Side-chain requirements of a minibinder against a cyanobacterial RCK C-terminal domain

A methionine on a loop stood at one edge of the binding site, beside a stretch of β-strands rich in valine, isoleucine and leucine. The target was an RCK C-terminal domain-containing protein from Cyanophyceae, and the binder was a helical miniprotein of 64 residues. All structures and effects described here were computed, and none was measured by experiment.

Target sequence: MWEYVTIDHQTVLVTEYNIEAGDTLKGLILAEIAYGYGVVTILYQKPPNESKLMPSDDIKLAVGDRLIVLATINGLKRIENGEIKQPTWQIMIESAPSEYAIFQGANEIVGISGCSINQARELMNNLPGILPKPLYKHQAQRLLITLKKAFVKARLIINN

Starting binder sequence: MEFDELIEEAIDYAEEHLPDEEVRRLFLRFFKIVFRLNPNMSKEELKEFVERFKDAFDMIADGQ

Predicted starting complex, target first:
Amino acid sequence: MWEYVTIDHQTVLVTEYNIEAGDTLKGLILAEIAYGYGVVTILYQKPPNESKLMPSDDIKLAVGDRLIVLATINGLKRIENGEIKQPTWQIMIESAPSEYAIFQGANEIVGISGCSINQARELMNNLPGILPKPLYKHQAQRLLITLKKAFVKARLIINN
Amino acid sequence: MEFDELIEEAIDYAEEHLPDEEVRRLFLRFFKIVFRLNPNMSKEELKEFVERFKDAFDMIADGQ
């Protein structure tokens, strides 16, 4: 029996989620299901023997993947209908002071946003520039903090 | 660290940082999964897990 709590009109629970053929989640990264559906992965398993606790946000889901998630009932229902929240936060990368900062910035962008390493490297080598995809609020905030630690200057681009 | 010691620290840390009893019960479910997969977890890893749980729960509660 799975544990659950109800807070502020939401039921939050721990449950298994298995990626089936035709699953709405196939091809999304863990960040997207966390922020777009409210389904946070605490354990990622790729049969037969791969298991990752507190997995990286950039892992892409494939058929046969098995998850243990912290989720809302509403989020699980939205998955059934494909009703993902859209990311709307744009980030500008302004400058990096060294080749090392460029390298670290590209790695952080990949790990947090799921952009390809080629896209991230192209951006970091042609500063200033805008990330090739918008991010969710918490995703963007996390990226800004991590980039700052690597001495990469970046900011949110506010629409209006 | 032995399971008994680790679970006592997890309970103590959960009581300090997770005031709602139902949320603490949910956390202990997470902890049991984490320990099963990483039985030699250090105290530092435990704190990281509790922080990750708190961040995930806060994100879900705040975003919806």

The starting binder met the site with its second and third helices. Each variant was made from the template, meaning the best design up to that point, and was compared with it. All substitutions were in the binder.

1. Predicted binding after changing leucine 37 to alanine and aspartate 62 to leucine was better than that of the template. On the second helix, Ala37 kept the contact with target Leu43, so a long side chain seemed unnecessary there. On the third, Asp62 had grazed target His138, whereas Leu62 found no lasting partner. Binder Ile60 also reached target Thr72. These small shifts did not clearly explain the gain, and both substitutions were carried forward.

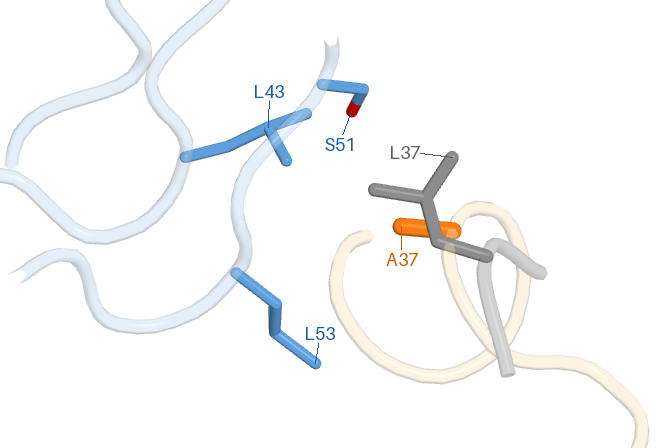
Leucine 37 to alanine near target Leu43, Ser51 and Leu53, with the old side chain in gray, the new in orange and target residues in blue. The close-ups each come from a single predicted structure, whose polar contacts are dashed; some don't hold up in repeat predictions, and the text doesn't count them.

2. The pair phenylalanine 30 to asparagine and alanine 37 to lysine was predicted to underperform the template. Phe30, on the second helix, had rested on target Ile42, while Asn30 touched Val14 instead. Lys37 lay against target Leu43 and Ile68. Placing a polar amide on this hydrophobic surface was a plausible cost, although the lysine could also have contributed.

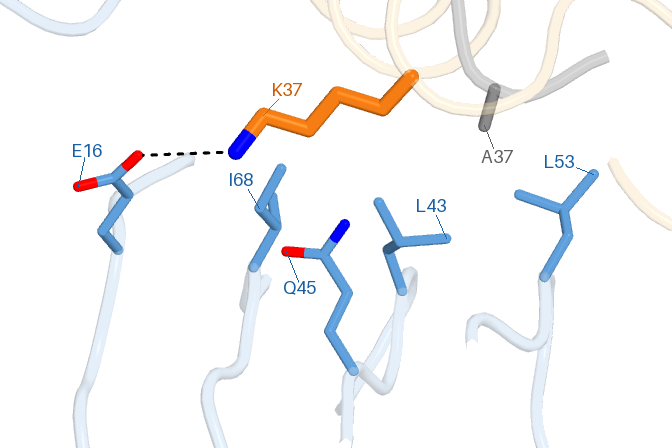
Alanine 37 to lysine, with target Glu16, Leu43, Gln45, Leu53 and Ile68.

3. When arginine 29 was changed to lysine and phenylalanine 57 to tryptophan, binding was expected to weaken. Arg29 had formed a salt bridge from the second helix to target Glu3, and Phe57, on the third, had nestled among target Val5, Ile7 and Val12. The variant could not be placed reliably on the target. The larger indole may have crowded that patch, or the shorter lysine may have paired less well with the glutamate.

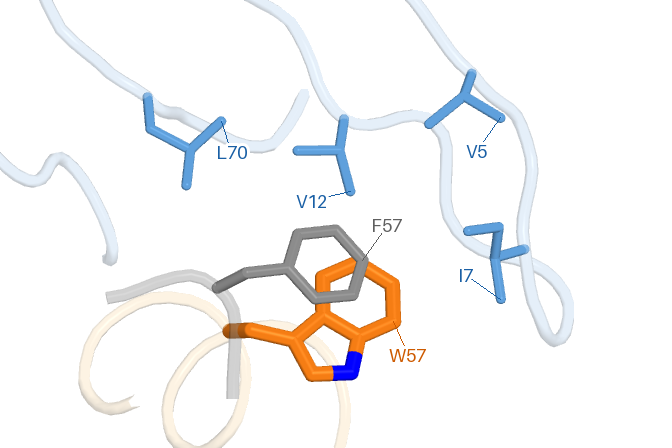
Phenylalanine 57 to tryptophan, with target Val5, Ile7, Val12 and Leu70.

4. Modelled binding after changing aspartate 20 to glutamate and phenylalanine 53 to alanine was far worse than that of the template. No dependable complex emerged. Asp20, in a loop, had only brushed target Ile7, whereas Phe53, on the third helix, had pressed against target Leu70. Removal of the ring seemed the likelier cause, since alanine would leave a hydrophobic space unfilled.

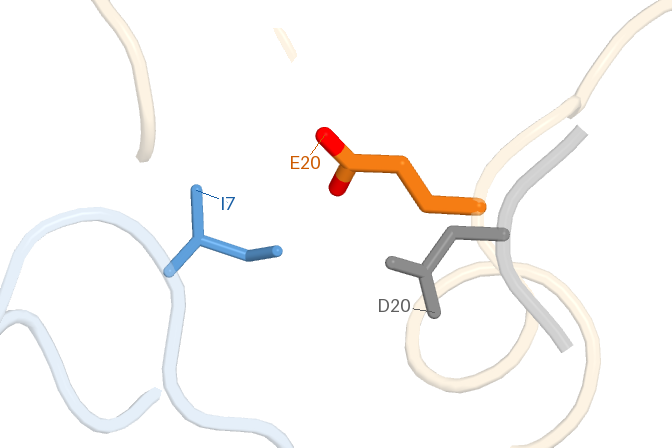
Aspartate 20 to glutamate near target Ile7, with the variant laid onto the earlier design's pose.

5. Together, arginine 52 to tyrosine and lysine 54 to valine were predicted to outperform the template. Arg52, on the third helix, had lain against target Met54 and hydrogen-bonded to its backbone. Tyr52 still touched that methionine, extended to target Val40 and bonded instead to the backbone of Thr41. Binder position 54 had no stable contact in either form, while binder Ala37 gained target Leu53. A ring spanning hydrophobic side chains offered a reasonable, though not isolated, explanation. Both substitutions entered the template.

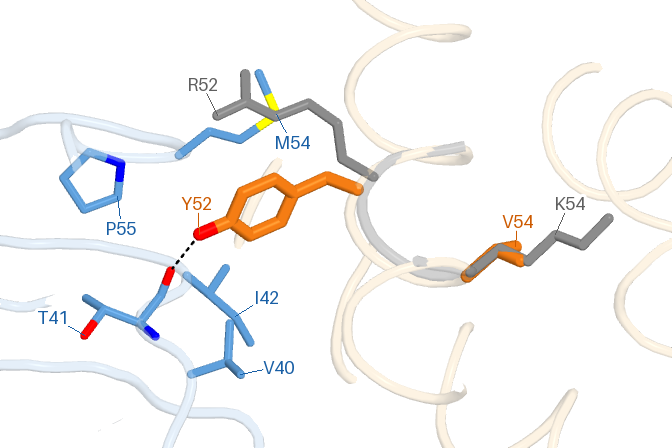
Arginine 52 to tyrosine and lysine 54 to valine, with target Val40, Thr41, Ile42, Met54 and Pro55.

6. With alanine 56 changed to leucine, binding was expected to weaken greatly. The methyl group of Ala56, on the third helix, had sat directly against target Val40, and with leucine the binder had no well-defined position. As this was the only substitution, it suggested that the helix approached the target too closely here to admit a bulky side chain.

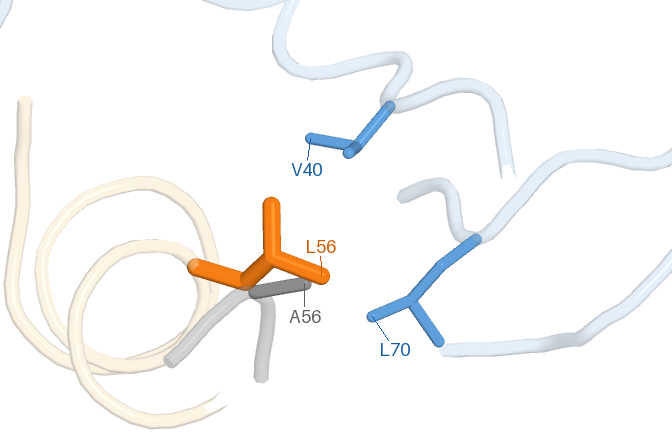
Alanine 56 to leucine, with target Val40 and Leu70.

7. Computed binding after changing arginine 29 to isoleucine and isoleucine 60 to valine was worse than that of the template. Ile29 stayed in contact with target Glu3 and Val14, but could form neither the salt bridge to the former nor the hydrogen bond to the backbone of the latter. Near the end of the third helix, Val60 kept target Leu70 and Ala71 but traded Gly38 and Thr72 for Val40. A new backbone hydrogen bond from binder Ala61 to target Gln10 apparently did not make up for the arginine's lost polar interactions.

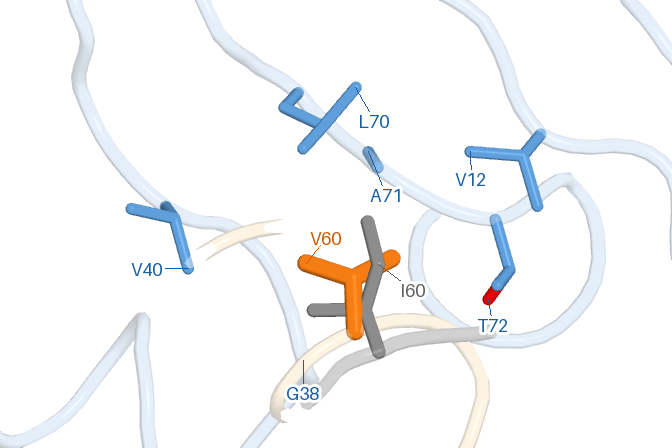
Isoleucine 60 to valine, with target Val12, Gly38, Val40, Leu70, Ala71 and Thr72.

8. The combination of tyrosine 52 to phenylalanine and alanine 61 to serine was predicted to roughly match the template. Phe52 gave up the hydrogen bond to target Thr41 but retained Val40 and Met54 and added Ile42. Ser61 made a backbone hydrogen bond with target Gln10, which Ala61 had only skimmed, and binder Ile60 reached target Val12. The ring at position 52 thus seemed to matter more than its hydroxyl, unless the new contacts masked a loss. The template was kept.

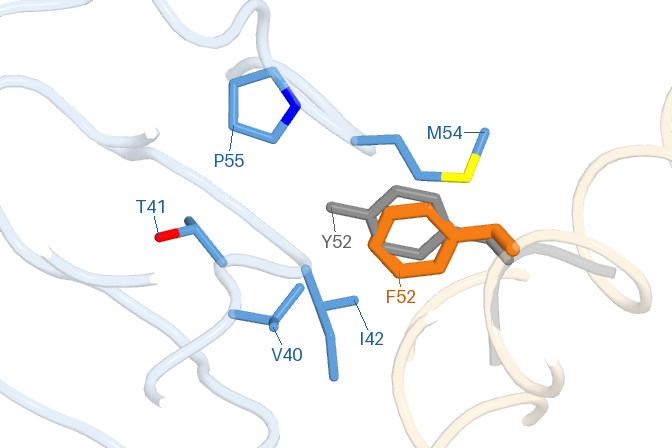
Tyrosine 52 to phenylalanine, with target Val40, Thr41, Ile42, Met54 and Pro55.

9. Once leucine 26 was changed to tyrosine and phenylalanine 53 to glycine, binding was expected to weaken sharply. No credible arrangement of the two proteins was found. Leu26, on the second helix, had been enclosed by target Val5, Val12, Leu13, Val14 and Leu70, which probably left little room for tyrosine. Glycine removed the ring that had covered Leu70 and also tends to destabilize helices. Either substitution might have sufficed.

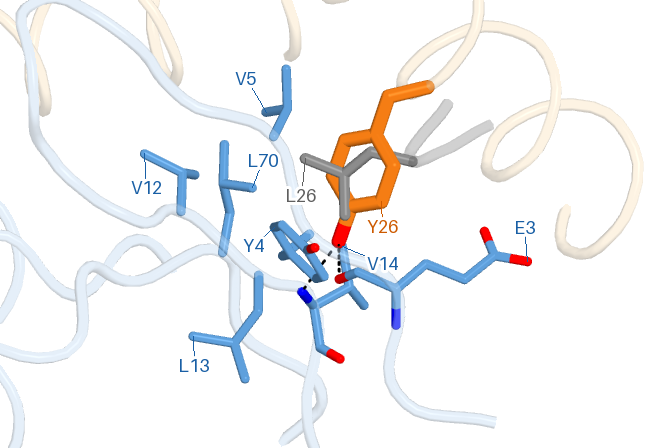
Leucine 26 to tyrosine, with target Glu3, Tyr4, Val5, Val12, Leu13, Val14 and Leu70.

10. Predicted binding after changing glutamate 22 to glutamine and phenylalanine 53 to methionine fell below that of the template. Gln22, early in the second helix, touched target Val5 as before. Met53, however, met target Ile42 in place of Leu70. Binder Leu26 and Phe30 gained some contacts, but Leu26 also left target Leu70, and binder Ile33 and Ala37 parted from target Ile68 and Leu53, respectively. A flexible thioether appeared to support this region less well than the ring.

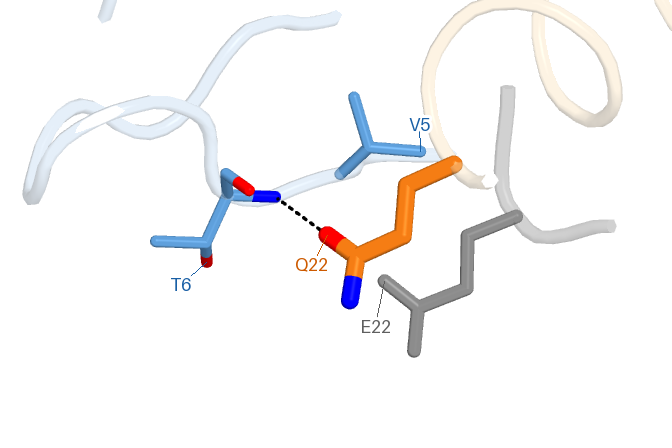
Glutamate 22 to glutamine, with target Val5 and Thr6.

11. The pair alanine 37 to glycine and tyrosine 52 to histidine was predicted to underperform the template by a wide margin. The placement of the binder became uncertain. Glycine removed the methyl group that had touched target Leu53 and may have loosened the second helix. Histidine, smaller and more polar than tyrosine or phenylalanine, was probably less suited to target Val40 and Met54. The two effects could not be separated.

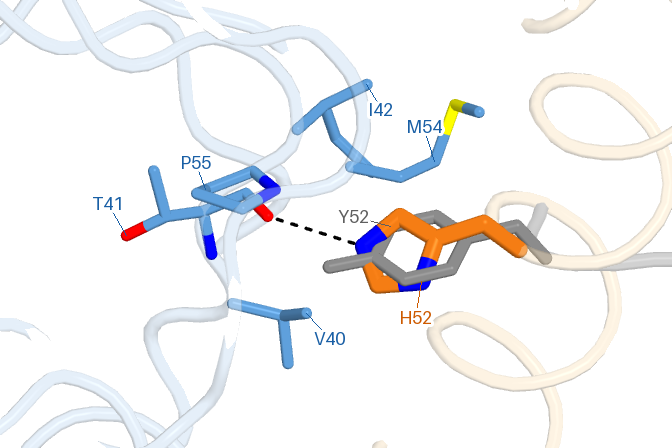
Tyrosine 52 to histidine, with target Val40, Thr41, Ile42, Met54 and Pro55.

12. When isoleucine 33 and phenylalanine 57 were each changed to leucine, binding was expected to weaken. Ile33, on the second helix, had rested against target Ile68, but Leu33 only grazed that residue and Val14. Leu57 kept target Ile7 and exchanged Val12 for Leu70. Binder Leu26 also lost Val12, and Ala37 lost target Leu53, although new contacts arose with target Val14 and Ile42. Since both substitutions preserved hydrophobicity, side-chain shape was the probable difficulty.

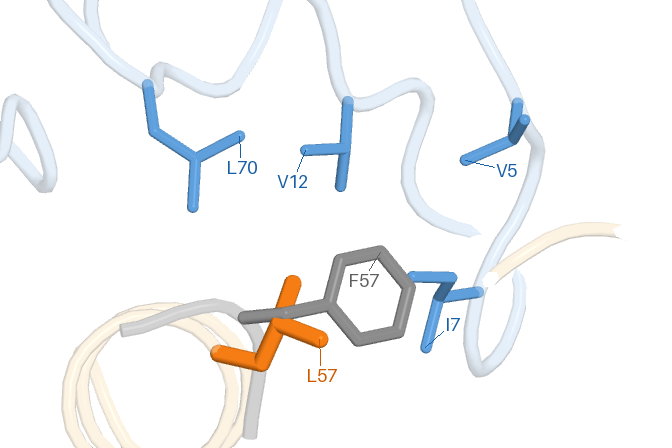
Phenylalanine 57 to leucine, with target Val5, Ile7, Val12 and Leu70.

13. Modelled binding after changing isoleucine 33 to valine was better than that of the template. Val33 held on to target Ile68 and added Ile42, despite being smaller. Valine retains the β-branch that leucine lacks, and its compact form may have let the helix settle more closely against the strands. The gain belonged to this substitution alone, and it was carried forward.

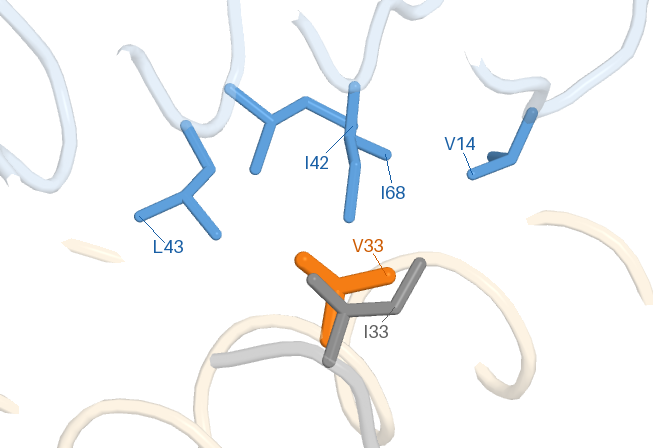
Isoleucine 33 to valine, with target Val14, Ile42, Leu43 and Ile68.

14. Jointly, phenylalanine 30 to leucine and phenylalanine 49 to leucine were predicted to outperform the template. Leu30 touched target Val14 as well as Ile42 and, unlike the earlier asparagine, remained nonpolar. Leu49, on the third helix, kept target Met54 but released Leu53. Binder Leu26, Glu48 and Tyr52 gained target Val14, Met54 and Ile42, respectively, while Leu26 lost target Leu70 and Ala37 lost target Leu53. The smaller side chains may have eased the fit of both helices, and both were adopted.

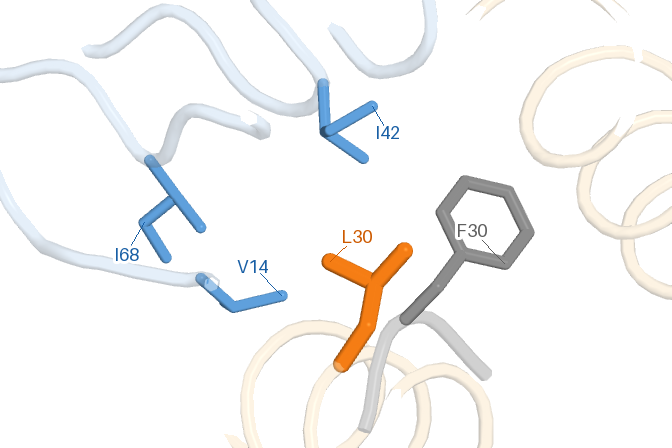
Phenylalanine 30 to leucine, with target Val14, Ile42 and Ile68.

15. With alanine 37 changed to lysine and methionine 59 to isoleucine, binding was expected to stay about the same. Ala37 had by now been only loosely in contact, whereas Lys37 lay along target Leu43 and Ile68 and hydrogen-bonded to Gln45. Ile59, on the third helix, kept target Ala34 and Tyr35 and added Val40. Binder Leu62 and Gln64 reached target His138 and Gln10, while Ile60 lost target Gly38. The added contacts brought no clear benefit, and the template was retained. The apparent tolerance of lysine pointed to Asn30 as the likelier liability in variant 2.

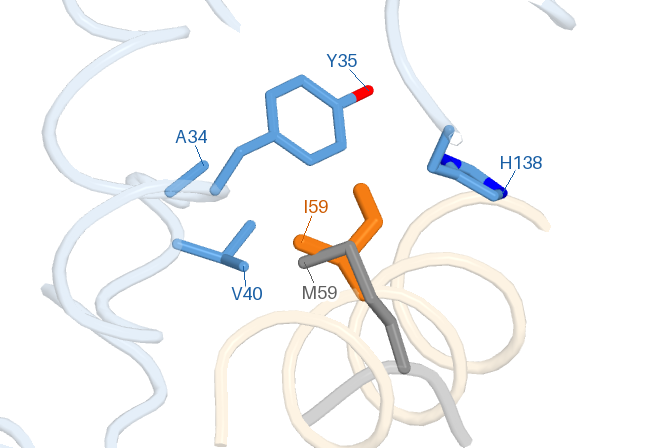
Methionine 59 to isoleucine, with target Ala34, Tyr35, Val40 and His138.

16. Computed binding after changing asparagine 38 to tyrosine and isoleucine 60 to valine was on par with that of the template. Loop residue Asn38 had lacked a regular partner, but Tyr38 reached target Leu43 and Leu53. Binder Val34 moved from that Leu53 to Ile68, and binder Glu45 took up contact with Leu53. Val60 exchanged target Gly38 and Leu70 for Val12 and Val40. Valine was therefore either tolerated or offset by the tyrosine, and neither substitution was kept.

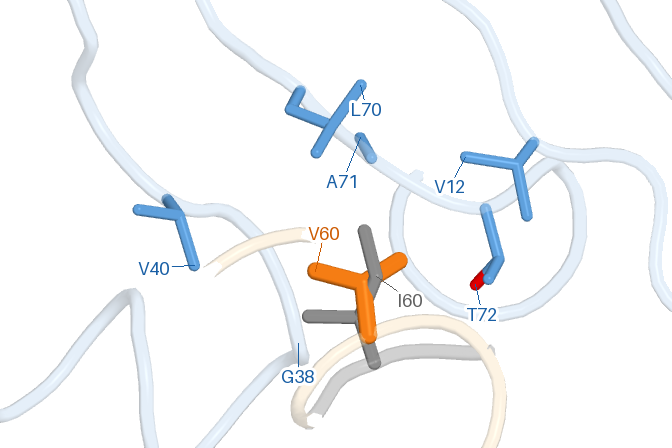
Isoleucine 60 to valine, with target Val12, Gly38, Val40, Leu70, Ala71 and Thr72.

17. The substitution of glutamate 22 to lysine was predicted to match the template closely, and it was not adopted. Lys22 touched target Val5, just as glutamate and glutamine had. Indifference to a reversal of charge suggested that this contact relied on the aliphatic stem common to all three side chains.

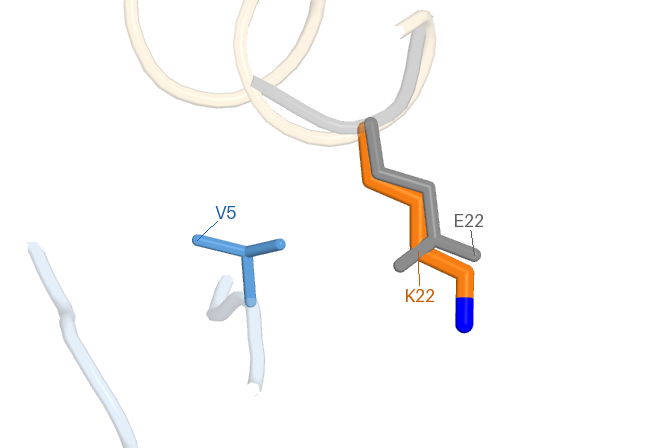
Glutamate 22 to lysine, with target Val5.

The best design overall was variant 14, which carried Leu30, Val33, Ala37, Leu49, Tyr52, Val54 and Leu62 as its substitutions. Its predicted binding was far better than that of the starting binder, and its interface was modelled with confidence.

Final binder sequence: MEFDELIEEAIDYAEEHLPDEEVRRLFLRLFKVVFRANPNMSKEELKELVEYFVDAFDMIALGQ

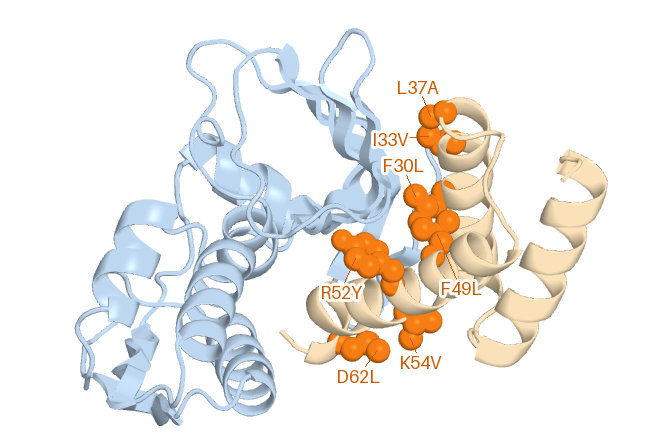
The final complex, with the target in pale blue, the binder in pale orange and side chains that differ from the start as orange spheres.

The predictions favored closely fitted hydrophobic side chains over the target's strands, although paired substitutions left many individual preferences as inferences. On the binder's second helix, they favored leucine at 26 against target Val12 and Val14, leucine at 30 against Val14 and Ile42, and valine at 33 against Ile68, with arginine at 29 beside Glu3. On the third helix, they favored leucine at 49 and tyrosine or phenylalanine at 52 against target Met54, phenylalanine at 53 over Leu70, alanine at 56 against Val40, and phenylalanine at 57 among Val5, Ile7 and Val12. Binder positions 59 and 60 completed the interface and appeared to accept related nonpolar residues, while position 22 accepted either charge and position 37 apparently either alanine or lysine.

The clearest change to avoid was added bulk at binder position 56. The predictions also disfavored variants with larger rings at 26 or 57, leucine at 33 and 57 together, asparagine at 30, histidine at 52, glycine at 37, or loss of Arg29 or Phe53.